# Editing a nanobody against the flagellar secretion chaperone FliS

The target is FliS from Symbiobacterium: MNQYKAYQVQTTAPEDQVALLYEGAQRFIDKAALALQQGRYGEVSAYVGRAQQIFTELRTALNPEAGEIARNLDRLYDYWTWRLSQGLLKKDIEAFREVSATVGDMAGAWREAARQVRAQRGTHVSG

The starting nanobody, numbered sequentially along its chain like the target, is: QVQLVESGGGLVQPGRSLRLSCAASGYNLEFATVAWYRQAPGKQRELVASISPVNITNYADSVKGRFTISRDNGKNTVYLQMNSLKPEDTAVYYCNVLRRDYWGQGTQVTVSS

All structures and binding outcomes described here are computational predictions, not assay results.

## Phe31 to Val, Asn58 to Glu and Arg100 to Met

Together, Phe31 to Val, Asn58 to Glu and Arg100 to Met are expected to weaken the complex greatly. In CDR1, Phe31 rests against target Leu76 and Tyr79, whereas the smaller valine reaches only Tyr79. In CDR2, position 58 trades contact with target Gln3 for a hydrogen bond to Tyr4. In CDR3, methionine lies against target Glu98, giving up arginine's salt bridge to Glu94 and its contacts with Arg97 and Ala101. Lost aromatic surface and lost charge may both matter. The starting design remains the reference, the best design so far, on which each new variant is built.

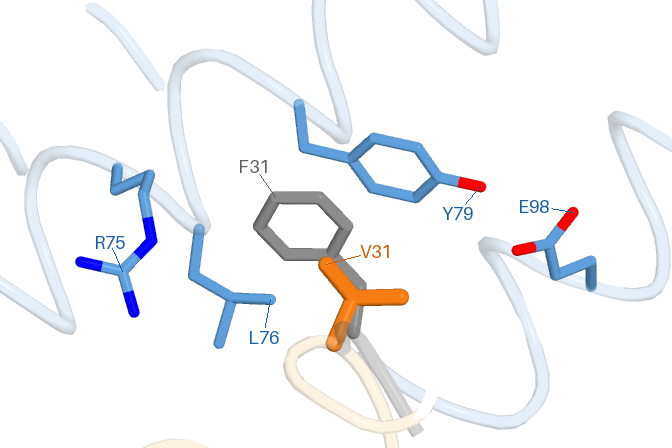
Phe31 to Val near target Leu76 and Tyr79, with the old side chain gray, the new one orange and target residues blue. The close-ups each come from a single predicted structure, whose polar contacts are dashed; the text follows the consensus of the predictions, so the two can differ.

## Asn55 to Tyr

The model says that Asn55 to Tyr weakens the interface. Either side chain at this CDR2 position only grazes target Asn72, so the contacts do not explain the result. The edit is dropped.

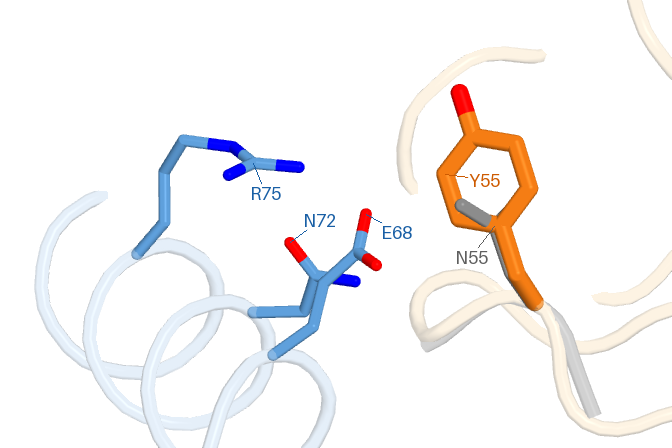
Asn55 to Tyr near target Glu68, Asn72 and Arg75.

## Ile56 to Leu, Leu98 to Arg and Arg99 to Gly

In this model, Ile56 to Leu, Leu98 to Arg and Arg99 to Gly appear to leave the nanobody better at binding. In CDR3, Leu98 hardly meets target Asp105, but arginine forms a salt bridge with it. Glycine gives up the hold of binder Arg99 on target Ala101, Gly104 and Asp105, merely brushing Ala101. In CDR2, Leu56 keeps target Ala6, Tyr7 and Ile69 but loses Gln3. A better-placed positive charge plausibly explains the gain, although no edit is tested alone. This variant becomes the reference.

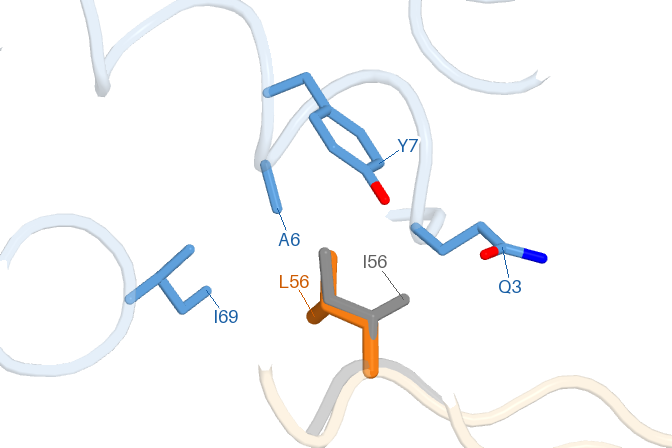
Ile56 to Leu among target Gln3, Ala6, Tyr7 and Ile69.

## Ser52 to Gly

With Ser52 to Gly, predicted binding is sharply diminished. The CDR2 serine lightly touches target Tyr7 and Met106, while glycine has no lasting contact. Despite some new contacts elsewhere, binder Val54 loses target Ile69, and binder Arg100 loses target Arg97 and Ala101. Glycine's flexibility may unsettle the loop and shift the nanobody. Ser52 stays.

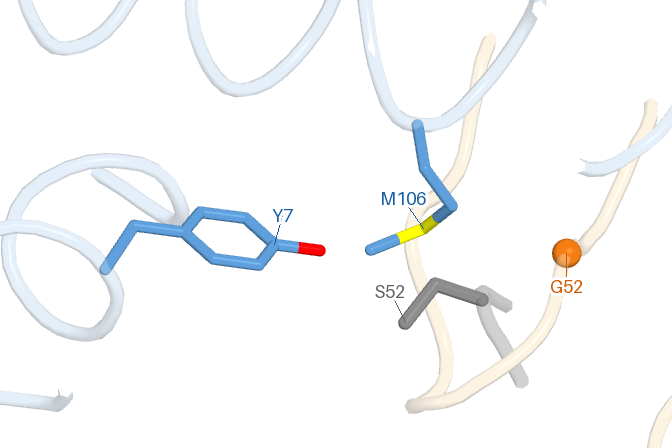
Ser52 to Gly beside target Tyr7 and Met106.

## Ala32 to Gln, Val54 to Thr and Gly99 to Asp

Ala32 to Gln, Val54 to Thr and Gly99 to Asp are expected to weaken the complex substantially. Gln32 in CDR1 gains a hydrogen bond to target Glu98. Thr54 in CDR2 gains one to target Tyr7, but loses Ile69 and the backbone bond to Asn72. Binder Asp99 sits close to the likewise negative target Asp105. Charge repulsion and a hydroxyl in a largely nonpolar patch may outweigh the new bonds. The reference is unchanged.

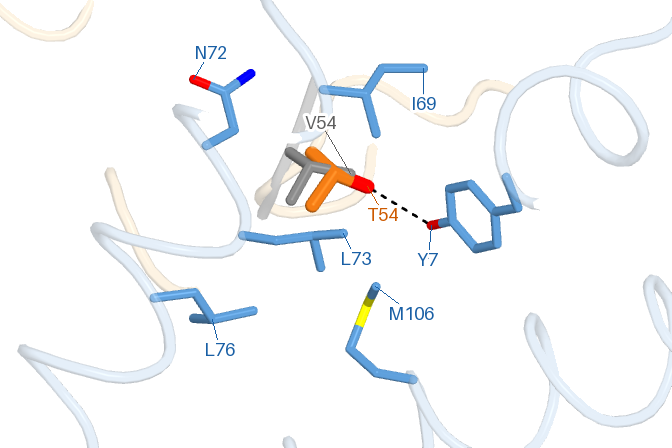
Val54 to Thr among target Tyr7, Ile69, Asn72, Leu73 and Met106.

## Phe31 to Trp

According to the model, Phe31 to Trp strengthens the interface. In the reference, Phe31 lies against target Arg75, Leu76 and Tyr79 and makes a backbone hydrogen bond to Thr102. Tryptophan keeps the same partners, while binder Val54 loses target Ile69. No new partner explains the gain, though the larger indole may cover this helical surface more fully. Trp31 is carried into the new reference.

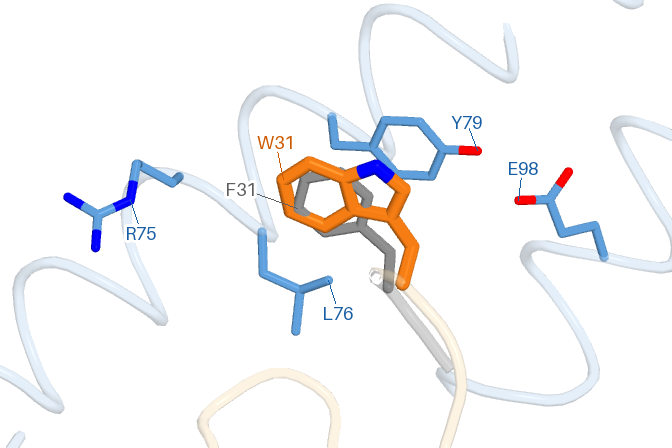
Phe31 to Trp beside target Arg75, Leu76 and Tyr79.

## Tyr27 to Ala, Trp31 to Ser and Val54 to Asn

As modelled, Tyr27 to Ala, Trp31 to Ser and Val54 to Asn leave the nanobody far worse at binding. The small CDR1 replacements make no stable contact, abandoning target Glu98 and the patch around Tyr79. The nanobody docks differently, with position 54 moving from target Asn72, Leu73 and Met106 to target Arg27 and Asp30. Removing so much nonpolar surface probably undermines the original placement. None of these edits is kept.

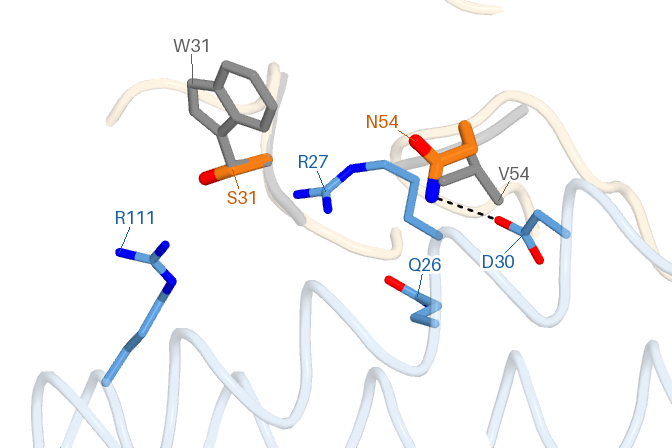
Val54 to Asn and Trp31 to Ser, with the old binder laid onto the new pose near target Gln26, Arg27, Asp30 and Arg111.

## Thr33 to Gln

Here Thr33 to Gln is examined, and computed binding is greatly diminished. This CDR1 position still touches target Asp105 but no longer hydrogen-bonds to it. Binder Trp31 loses its backbone bond to target Thr102, and binder Pro53 loses target Thr102 and Met106, suggesting that the longer side chain pushes its neighbours off the helix. Thr33 stays.

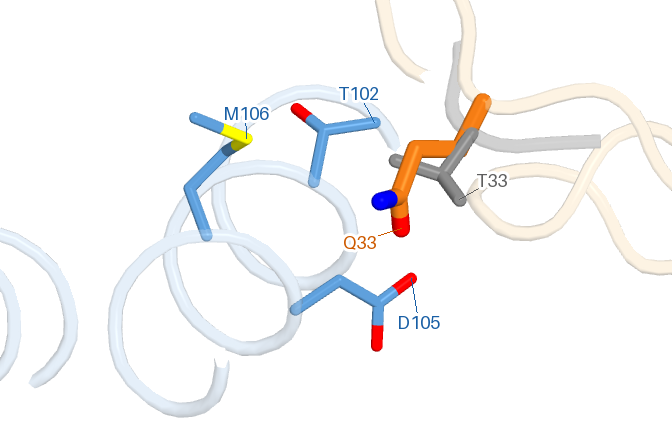
Thr33 to Gln near target Thr102, Asp105 and Met106.

## Thr57 to Ser

Thr57 to Ser is expected to leave the complex about as strong. At this CDR2 position, a glancing contact with target Gln3 becomes a backbone hydrogen bond, and binder Val54 regains target Ile69. These additions bring no clear benefit, and the reference keeps threonine.

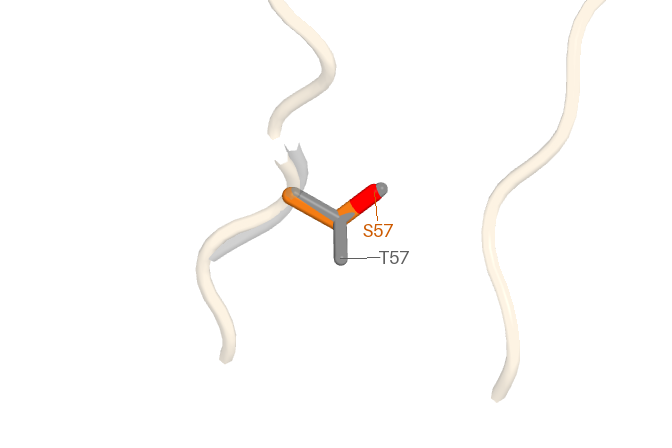
Thr57 to Ser, with no target residue close enough to be drawn.

## Trp31 to Phe, Asn58 to Lys and Arg98 to Ile

The model indicates that Trp31 to Phe, Asn58 to Lys and Arg98 to Ile weaken the interface. Phenylalanine loses target Arg75, lysine loses asparagine's hydrogen bond to target Gln3, and isoleucine touches target Asp105 without a salt bridge. Undoing the tryptophan edit may explain part of the decline, so the cost of the lost polar bonds is uncertain. The reference stands.

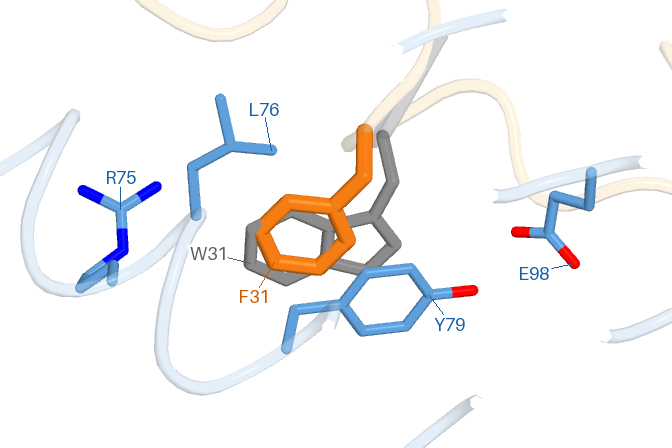
Trp31 to Phe beside target Arg75, Leu76 and Tyr79.

## Val54 to Leu, Asn58 to Leu and Arg100 to Lys

In this model, Val54 to Leu, Asn58 to Leu and Arg100 to Lys appear to make binding much worse. The variant cannot be placed reliably, so its contacts are unknown. Leucine might crowd valine's site at target Leu73 and Met106, and at position 58 it lacks a polar side chain for target Gln3. Lysine keeps the charge that pairs with target Glu94 but changes its geometry. All are discarded.

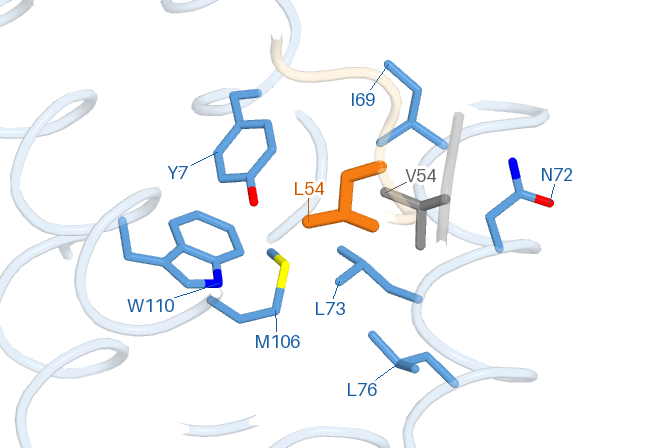
Val54 to Leu with target Asn72, Leu73, Met106 and Trp110.

## Leu56 to Met

With Leu56 to Met, predicted binding is essentially unaffected. Methionine retains target Ala6, Tyr7 and Ile69 and also reaches Gln3, suggesting that this patch accepts nonpolar side chains of different shapes. Leu56 remains in the reference.

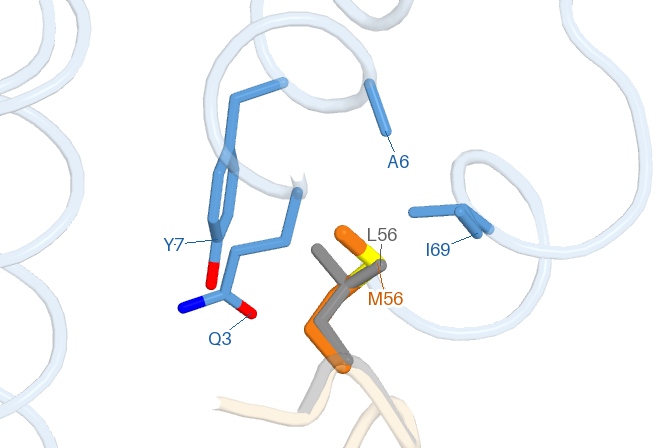
Leu56 to Met among target Gln3, Ala6, Tyr7 and Ile69.

## Thr33 to His

Thr33 to His is expected to weaken the complex severely. Histidine preserves the hydrogen bond to target Asp105, yet binder Trp31 and Pro53 lose their contacts with target Thr102, and binder Arg98 fits less closely against target Asp105. A hydrogen bond here seems insufficient if the side chain is too bulky. The edit is not kept.

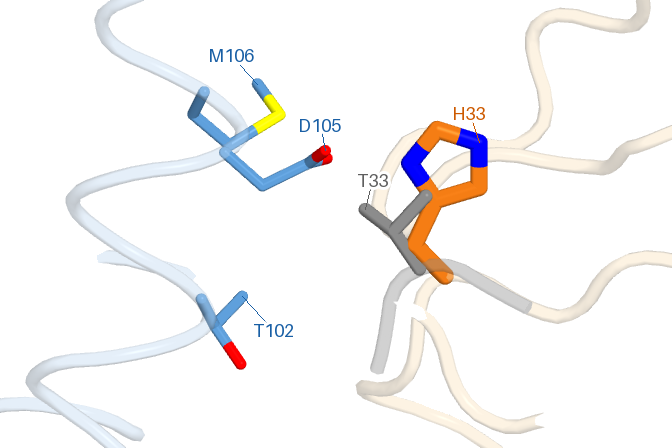
Thr33 to His near target Thr102, Asp105 and Met106.

## Thr33 to Arg, Ser52 to Asp and Arg98 to Lys

The model says that Thr33 to Arg, Ser52 to Asp and Arg98 to Lys greatly weaken the interface. Arg33 takes over the salt bridge to target Asp105, which the lysine scarcely reaches, and Asp52 hydrogen-bonds to target Tyr7. However, binder Trp31 and Pro53 again lose target Thr102, and binder Val54 loses target Met106. The pattern fits crowding at position 33, though the other edits may contribute. The reference is retained.

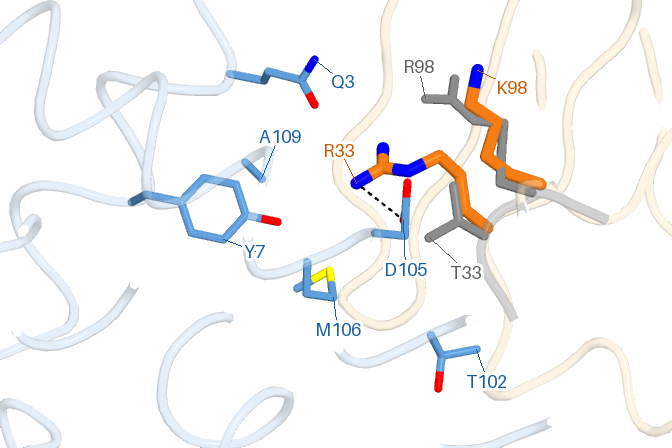
Thr33 to Arg and Arg98 to Lys near target Tyr7, Thr102, Asp105 and Met106.

## Trp31 to Tyr

In this model, Trp31 to Tyr appears to leave binding neither clearly better nor worse. Tyrosine keeps target Leu76 and Tyr79 and the backbone bond to Thr102, but loses Arg75, a contact that therefore seems dispensable. The reference keeps tryptophan.

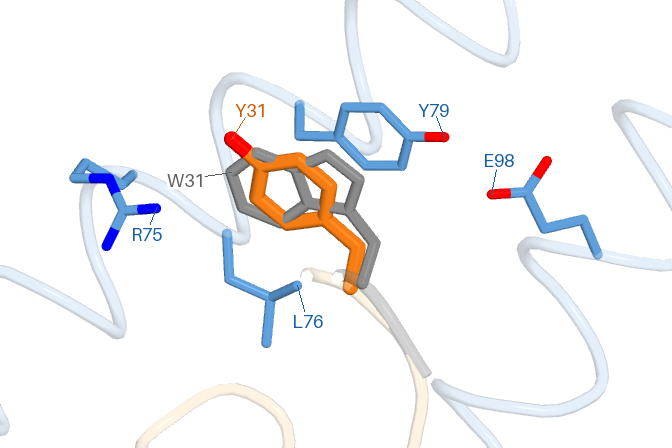
Trp31 to Tyr beside target Arg75, Leu76 and Tyr79.

## Thr33 to Ile, Pro53 to Glu and Asn58 to His

When Thr33 to Ile, Pro53 to Glu and Asn58 to His are combined, computed binding falls steeply. No trustworthy arrangement emerges, so any explanation rests on the reference. Isoleucine removes the hydroxyl beside target Asp105, glutamate puts a charge where proline meets target Leu76, Thr102 and Met106, and histidine replaces the partner of target Gln3. None is carried forward.

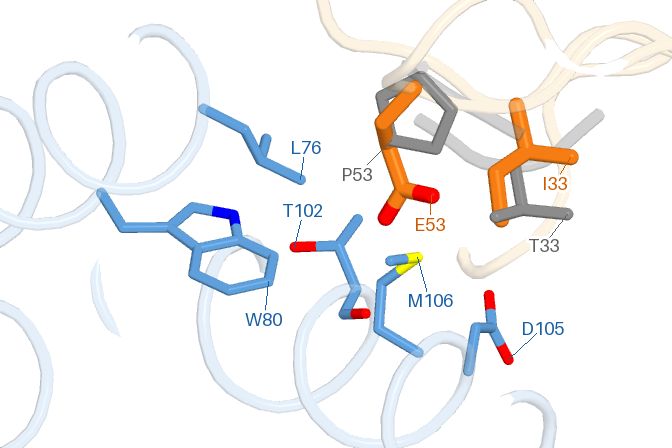
Pro53 to Glu and Thr33 to Ile with target Leu76, Trp80, Thr102, Asp105 and Met106.

## Thr33 to His, Asn58 to Lys and Arg100 to Trp

Thr33 to His, Asn58 to Lys and Arg100 to Trp are expected to weaken the complex greatly. The docking is too uncertain to assign contacts. His33 is already very unfavorable alone, lysine may again forfeit the bond to target Gln3, and tryptophan cannot form a salt bridge with target Glu94. The reference does not change.

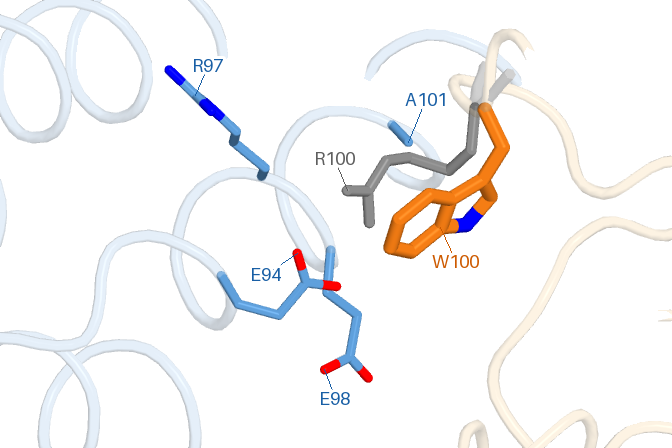
Arg100 to Trp, with the variant laid onto the earlier design's pose near target Glu94, Arg97, Glu98 and Ala101.

## What FliS asks of a binder

The best design overall carries Phe31 to Trp, Ile56 to Leu, Leu98 to Arg and Arg99 to Gly. It is predicted to bind far better than the start, through a confidently modelled interface.

Its sequence is: QVQLVESGGGLVQPGRSLRLSCAASGYNLEWATVAWYRQAPGKQRELVASISPVNLTNYADSVKGRFTISRDNGKNTVYLQMNSLKPEDTAVYYCNVRGRDYWGQGTQVTVSS

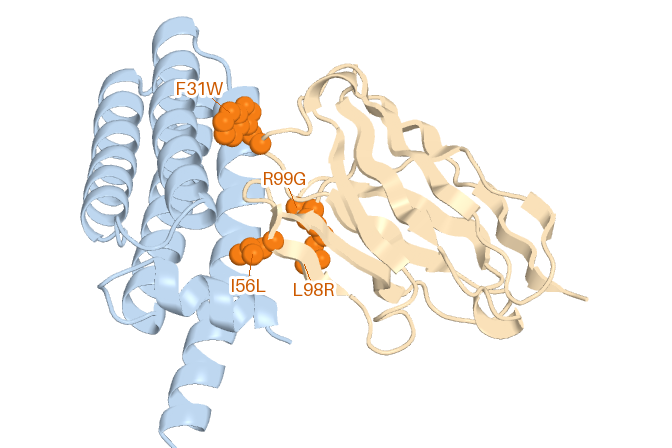
The whole final complex, with the target pale blue, the binder pale orange and side chains that differ from the start as orange spheres.

On this helical site, the predictions favor a large aromatic residue, tryptophan or tyrosine, at binder position 31 against target Leu76 and Tyr79. They favor a compact threonine at 33, bonded to target Asp105, and serine over glycine at 52. Nonpolar CDR2 residues fill out the interface: Pro53 and Val54 cover target Leu73, Leu76 and Met106, while leucine or methionine at 56 meets target Ala6, Tyr7 and Ile69.

The favored design also pairs binder Arg98 with target Asp105, binder Arg100 with target Glu94, binder Asn58 with target Gln3 and binder Tyr27 with target Glu98, although these positions are edited only in combination. The predictions argue most directly against bulk at 33, glycine at 52 and tyrosine at 55. More tentatively, they disfavor small residues at 31, polar ones at 53 or 54, and an acid beside target Asp105.